# Editing a minibinder against adenine phosphoribosyltransferase

The target was adenine phosphoribosyltransferase from Nocardioides sp.

Target sequence: MTLPGPEAPGLSEALALIADVPDFPQPGILFKDITPLLAEHAALEAVVAALAAPGRDQTGAPVVDKVLGMESRGFILGAPVALALGVGFVPVRKAGKLPRATYAVSYALEYGEATLEVHQDALEPGDRVLLVDDVLATGGTARATIDLVEKCGASVHAVAILMELGFLPGREALGTVPLTTLLTV

Starting binder: MKKLTKKKKKEAQKYMKEAHDKFMKENPGLLEDDPGDNYIDDINKMFDYMRKYLKKFGINLDDVSYEDLREIFLNDPKLRLIPVAAYLFFLSR

Co-folded model of the target and the binder:
């Protein structure tokens, strides 16, 4: 199977499978259901290829050493992207969910704070990572993950996101780190 | 669903902002960038709180049109965080 680059005709069809569910779970909320996309092999392949593309150079060779997926839905797309790139997958989780020694970063939320963790042995100094997630909202989790990766002595090569919430300033939170989004809503 | 007059919409927005702010201060970190395992339950708790709060001012949240609710949510920098929480949640059982 081959997936075309940024002009892939199959990607648009794949993204169209995302279903809108208004007033779920409560009035005024628009739920974006990606499960119809995940359930169609060709659509899933198209999305995975598009998310993997920022991890490749112009020849198609991987230029990252790991793919990181952020708690918890980032695991769904992150692992297949890692597989497509021929590299390992590393989960980033909220505090208390990983079973071995971790590095951690805490960050402020609009209301309160959160802490993200990664296993101490998951990244090596000099590793280049691709961050993958399904949604970019405020960008807080992605920003904190970038900071955590840098704390490990690694670097974030790019961030690849299925869906950007355009009414929130998530893109701005990522600063100069290259960002690819497949859909903006 | 009923469309609100301009005055009623402004009133609803005011009390929804107050209710939301109070709820979020009592439940820090809930419903932000990375929803927890109990996302649906947490959304339901916030809306239950908001309904009770608004009822004291003669506003029934369930009578407000989808369009008016979306406008109210998206035009406030804190209330628009509510739509963020509206995505597929499947790592909890």
């Amino acid at each position: 199977m081959t997936l075309p680059g940024p002009e892939a005709p199959g990607l648009s069809e794949a993204l169209a499978l995302i279903a809108d569910v208004p007033d779920f779970p409560q009035p005024g909320i628009l739920f974006k259901d990606i499960t119809p996309l995940l359930a169609e092999h060709a659509a899933l392949e198209a999305v995975v290829a598009a998310l993997a593309a920022p991890g490749r150079d112009q020849t198609g060779a991987p230029v990252v050493d790991k793919v990181l997926g952020m708690e918890s839905r980032g695991f769904i797309l992150g692992a297949p992207v890692a597989l497509a790139l021929g590299v390992g997958f590393v989960p980033v989780r909220k505090a208390g969910k990983l079973p071995r020694a971790t590095y951690a970063v805490s960050y402020a939320l609009e209301y309160g704070e959160a802490t993200l963790e990664v296993h101490q042995d998951a990244l090596e100094p000099g590793d280049r990572v691709l961050l993958v997630d399904d949604v970019l909202a405020t960008g807080g989790t992605a920003r904190a993950t970038i900071d955590l990766v840098e704390k490990c002595g690694a670097s974030v090569h790019a961030v690849a996101i299925l869906m950007e919430l355009g009414f929130l300033p998530g893109r701005e939170a990522l600063g100069t780190v290259p960002l690819t989004t497949l859909l903006t809503v | 669903m009923k469309k609100l007059t301009k005055k009623k919409k402004k009133e609803a927005q005011k009390y929804m902002k107050e209710a939301h702010d109070k709820f979020m201060k009592e439940n820090p970190g809930l419903l932000e960038d990375d929803p927890g395992d109990n996302y649906i339950d947490d959304i339901n708790k916030m809306f239950d709180y908001m309904r009770k709060y608004l009822k004291k001012f003669g506003i029934n949240l369930d009578d407000v049109s989808y369009e008016d609710l979306r406008e109210i949510f998206l035009n406030d920098p804190k209330l628009r965080l509510i739509p963020v929480a509206a995505y597929l949640f499947f790592l909890s059982r």

All structures and binding outcomes here were computed, not measured.

## Variant 1: R51->L and L88->F

Carrying R51->L and L88->F, the binder was predicted to attach far less firmly. Binder R51 had hydrogen-bonded to target Q26, and binder L88 had rested against target I34. Leucine could not supply that bond, and phenylalanine may have been too bulky, but the variant could not be placed reliably enough to tell. The starting binder remained the working design.

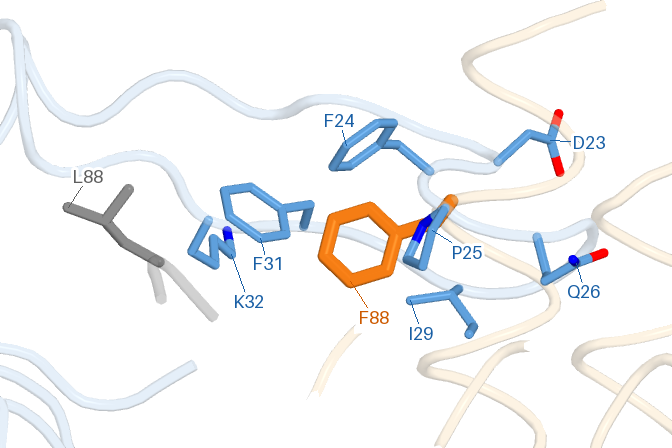
L88->F overlaid on the earlier pose near target F24, I29 and F31, with the old side chain gray, the new one orange and target residues blue. The close-ups each come from a single predicted structure, whose polar contacts are dashed; a bond that most other predictions lack is treated as absent in the text.

## Variant 2: L61->I and R70->Q

Swapping in L61->I and R70->Q gave a stronger predicted binder. In binder helix 3, R70 had only leaned on target G28, whereas Q70 hydrogen-bonded to its backbone, plausibly a better use of that loop. Binder I61 grazed target P27, and binder L91 gained contact with target I76. Both edits were kept.

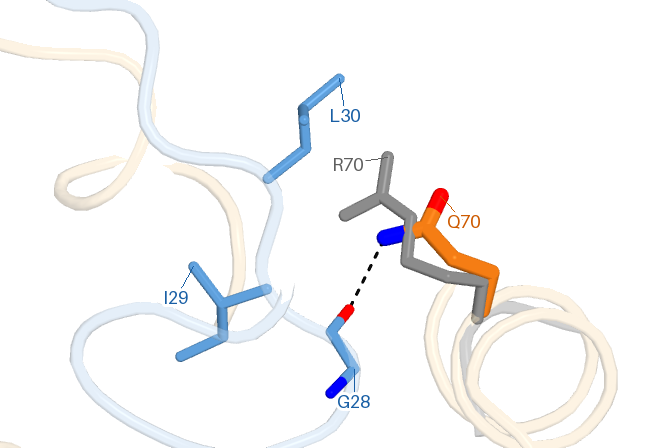
R70->Q beside target G28, I29 and L30.

## Variant 3: Y66->F, R80->A, V84->A and F90->S

The sequence containing Y66->F, R80->A, V84->A and F90->S was modelled as binding more tightly. Binder F66 kept target G28 and added P22 and L30, nonpolar partners that probably suited a ring without a hydroxyl. In binder helix 4, A80 packed against target F167 where arginine had bonded to its backbone, while A84 made only light contact. Binder S90 met target F31 and hydrogen-bonded to target D33. All four entered the working design, their separate effects unknown.

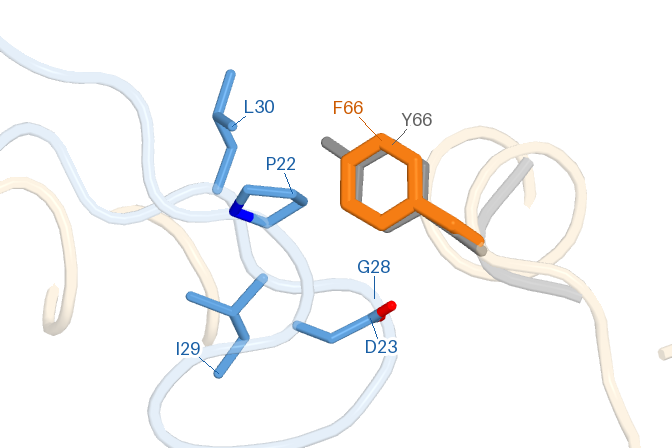
Y66->F beside target P22, G28 and L30.

## Variant 4: D34->Y and R93->W

The complex bearing D34->Y and R93->W was predicted to be about as tight as the working design's. Binder D34 had formed a salt bridge with target R73; tyrosine instead lay against target E71, K94 and L116, perhaps an even trade. Binder W93 only brushed target T35. Neither edit was kept.

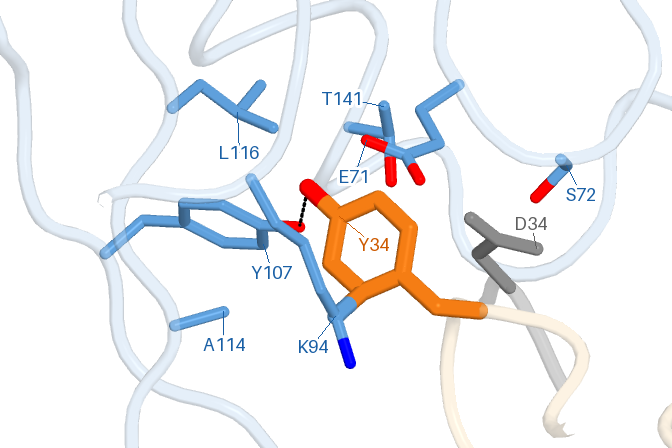
D34->Y among target E71, K94 and L116.

## Variant 5: D33->L and A86->D

The binding prediction for D33->L and A86->D was a large loss. Binder D33 had hydrogen-bonded to target T138, and binder A86 had touched target I29. No reliable arrangement emerged, but removing a polar partner and placing a charge beside isoleucine were both plausible costs. The edits were dropped.

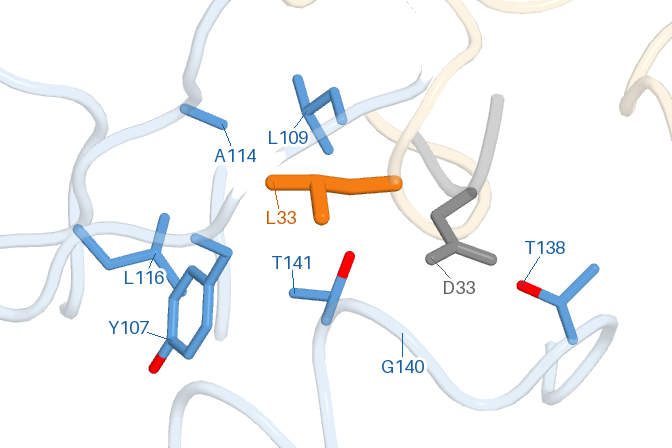
D33->L near target L109, T138 and T141.

## Variant 6: P28->A and F89->R

When P28->A and F89->R were introduced, the modelled complex was far weaker, and both were discarded. Binder F89 had nestled against target I34, R73 and I76, where arginine would presumably face nonpolar surface and a like charge. Binder P28 had only skimmed target Y111 and G112, but may have stiffened its own loop. The variant's placement was too uncertain to check either idea.

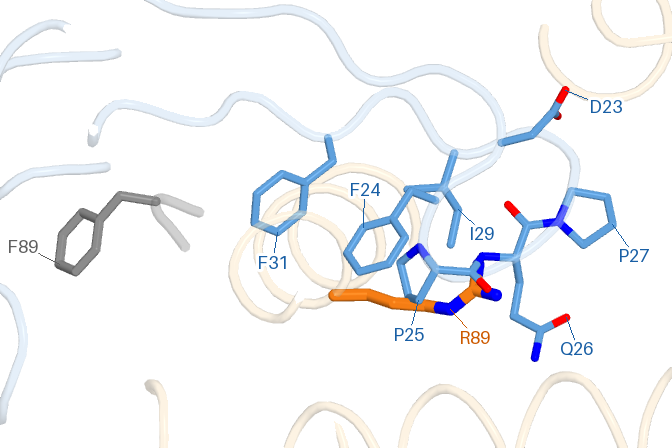
F89->R overlaid on the earlier pose, with target F24, I29 and F31.

## Variant 7: M24->F and K78->N

Carrying M24->F and K78->N, the binder was expected to attach less firmly. Binder F24 still lay against target Y111, but the shorter, neutral N78 lost lysine's salt bridge to target E110. Binder E32 also let go of that glutamate, suggesting that the cost arose there. The working design stood.

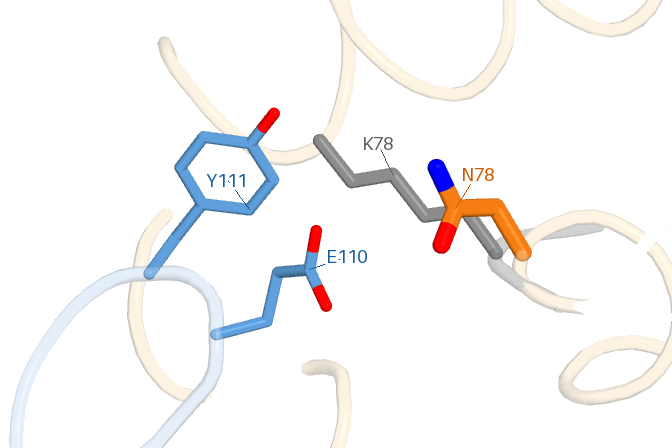
K78->N beside target E110 and Y111.

## Variant 8: F47->L and S90->V

Swapping in F47->L and S90->V produced a much weaker predicted binder. In binder helix 2, F47 had covered target Q26, P27 and I29; leucine no longer reached the proline. Binder V90 retained target F31 but lacked the hydroxyl that had bonded to target D33. Either loss could have mattered, and neither edit was kept.

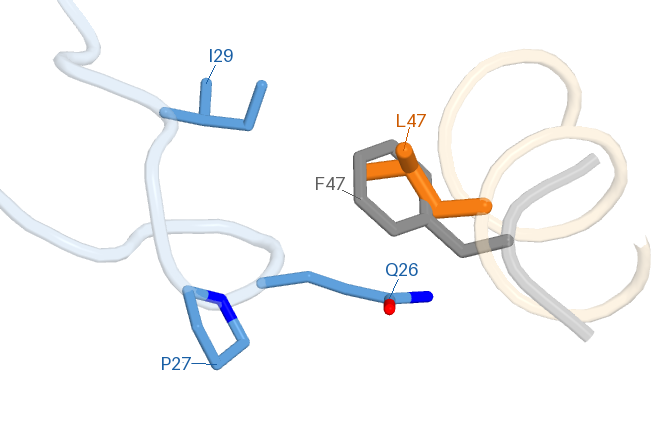
F47->L beside target Q26, P27 and I29.

## Variant 9: M24->L, E32->M, Q70->M and S90->T

The sequence containing M24->L, E32->M, Q70->M and S90->T was computed to bind more loosely and was set aside. Binder E32 had hydrogen-bonded to the backbone of target E110 and Y111; methionine made no lasting contact, a likely cost. Binder T90 lost the bond to target D33 despite having a hydroxyl. Binder L24 and M70 rested on target Y111 and G28, respectively.

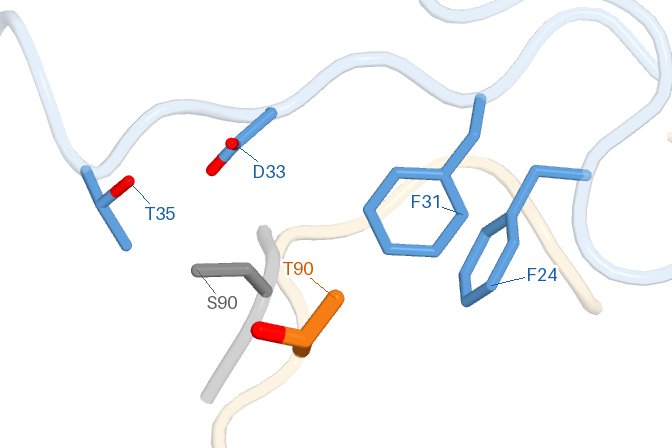
S90->T near target F31, D33 and T35.

## Variant 10: K25->M and F66->V

The complex bearing K25->M and F66->V was predicted to be looser. Binder V66 touched target D23 instead of spanning P22, G28 and L30, probably for lack of reach. Binder M25 only grazed target Y111, against which lysine had packed. Both edits were dropped.

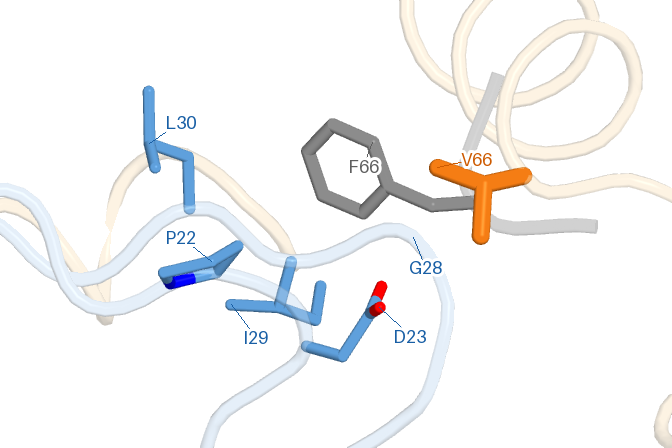
F66->V near target P22, D23 and L30.

## Variant 11: R51->A and F89->M

The binding prediction for R51->A and F89->M was a loss. Binder A51 gave up the hydrogen bond to target Q26, while binder M89 met target F31 instead of I34, R73 and I76. Two useful anchors seemed to have gone together, and the working design stood.

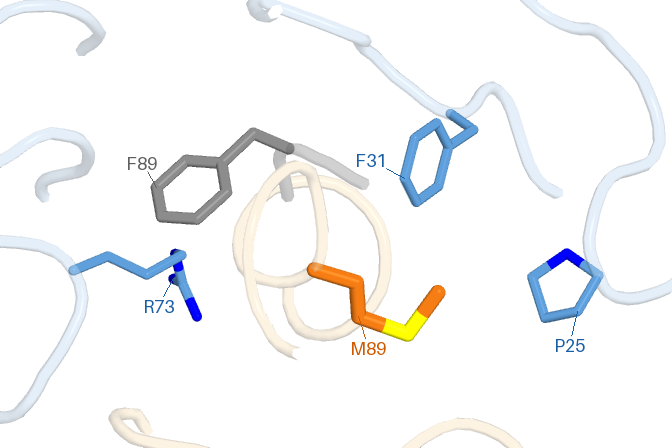
F89->M near target P25, F31 and R73, with the old binder overlaid on the new pose.

## Variant 12: L81->V and R93->Y

When L81->V and R93->Y were introduced, the computed complex was weaker. In binder helix 4, L81 had leaned on target E110, whereas the shorter valine only skimmed target T138. Binder position 93 had no lasting contact before or after, so the valine seemed the likelier cause. Neither edit was kept.

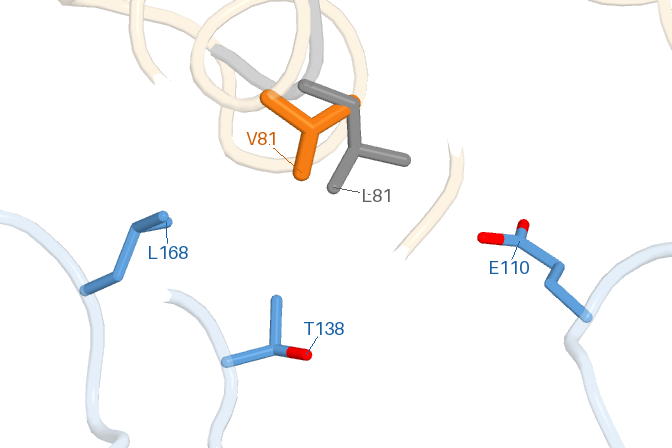
L81->V near target E110, T138 and L168.

## Variant 13: E32->Y and Y39->F

Carrying E32->Y and Y39->F, the binder was predicted to attach less firmly. Binder Y32 touched target Y111 but lost glutamate's bonds to the target backbone, again suggesting that a carboxylate suited this loop. Binder F39 settled against target P25, where tyrosine had only brushed target F31. Both edits were discarded.

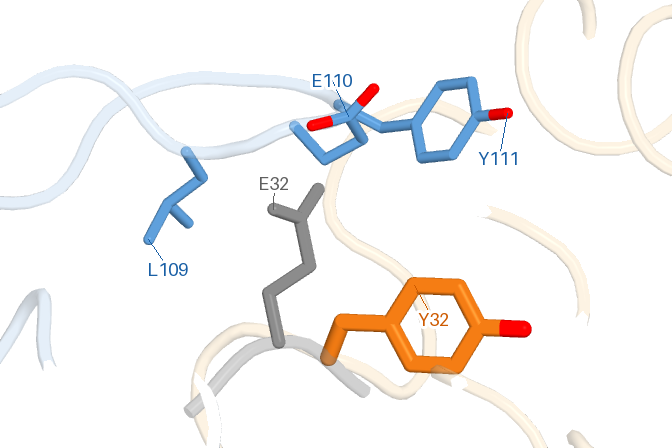
E32->Y beside target L109, E110 and Y111.

## Variant 14: A86->G and S90->P

Swapping in A86->G and S90->P left predicted binding about the same. Binder G86 exchanged packing on target I29 for a backbone hydrogen bond with target K32, perhaps offsetting the bond to target D33 that binder P90 lost. The working design was retained.

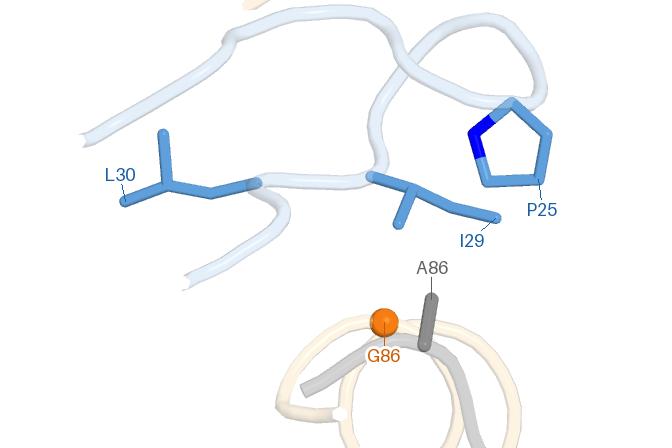
A86->G near target P25, I29 and L30.

## Variant 15: D33->T and F47->I

The sequence containing D33->T and F47->I was modelled as binding far more loosely. Binder T33 touched target L109 and T138 but lost aspartate's hydrogen bond. Binder I47 kept only target Q26, consistent with a ring being needed to span that loop. Neither edit was kept.

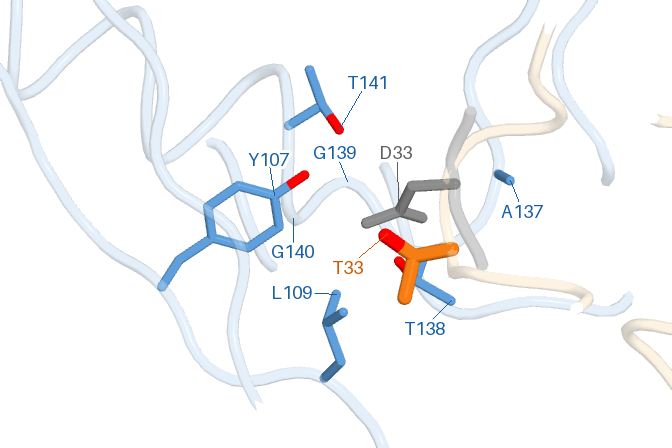
D33->T near target L109, T138 and T141.

## Variant 16: F47->Y and Y87->T

The complex bearing F47->Y and Y87->T was predicted to be tighter. Binder Y47 preserved the ring's contacts and added a hydrogen bond to the backbone of target P27, a plausible source of the gain. Binder T87 only brushed target K32, giving up L165, F167 and V185, while binder P83 gained target F167. Both edits were kept, though neither was tested alone.

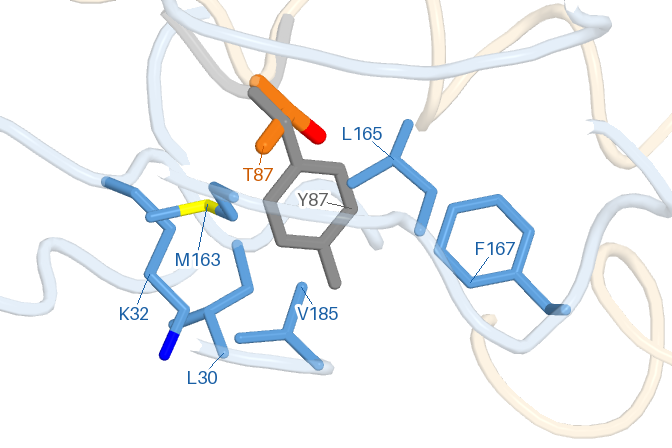
Y87->T near target K32, L165 and F167.

## The resulting design

Variant 16 was the best overall, with predicted binding far better than at the start. It carried L61->I, R70->Q, Y66->F, R80->A, V84->A, F90->S, F47->Y and Y87->T.

Final sequence: MKKLTKKKKKEAQKYMKEAHDKFMKENPGLLEDDPGDNYIDDINKMYDYMRKYLKKFGINIDDVSFEDLQEIFLNDPKLALIPAAATLFSLSR

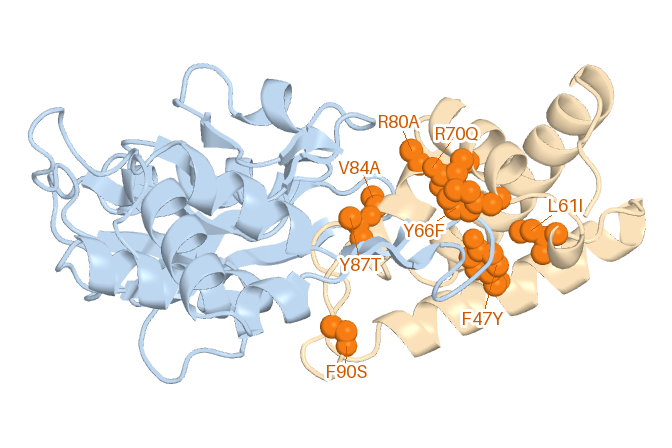
The whole final complex, with the target pale blue, the binder pale orange and side chains that differ from the start as orange spheres.

## What the predictions favored

Because edits came in groups, each preference was an inference. Along target P22 to L30, the predictions favored aromatic rings at binder positions 47 and 66, with hydrogen-bond donors such as binder Y47 and R51. Around target E110 and Y111, they favored the binder's E32 carboxylate, K78 charge and L81 reach. Binder D33 suited target T138 and T141, and binder F89 suited nonpolar target I34 and I76. Smaller side chains were tolerated at binder positions 80, 84 and 87.

The changes to avoid in the binder were aliphatic replacements for the rings at 47, 66 and 89, loss of the carboxylates at 32 and 33, and new charges facing nonpolar surface at 86 or 89.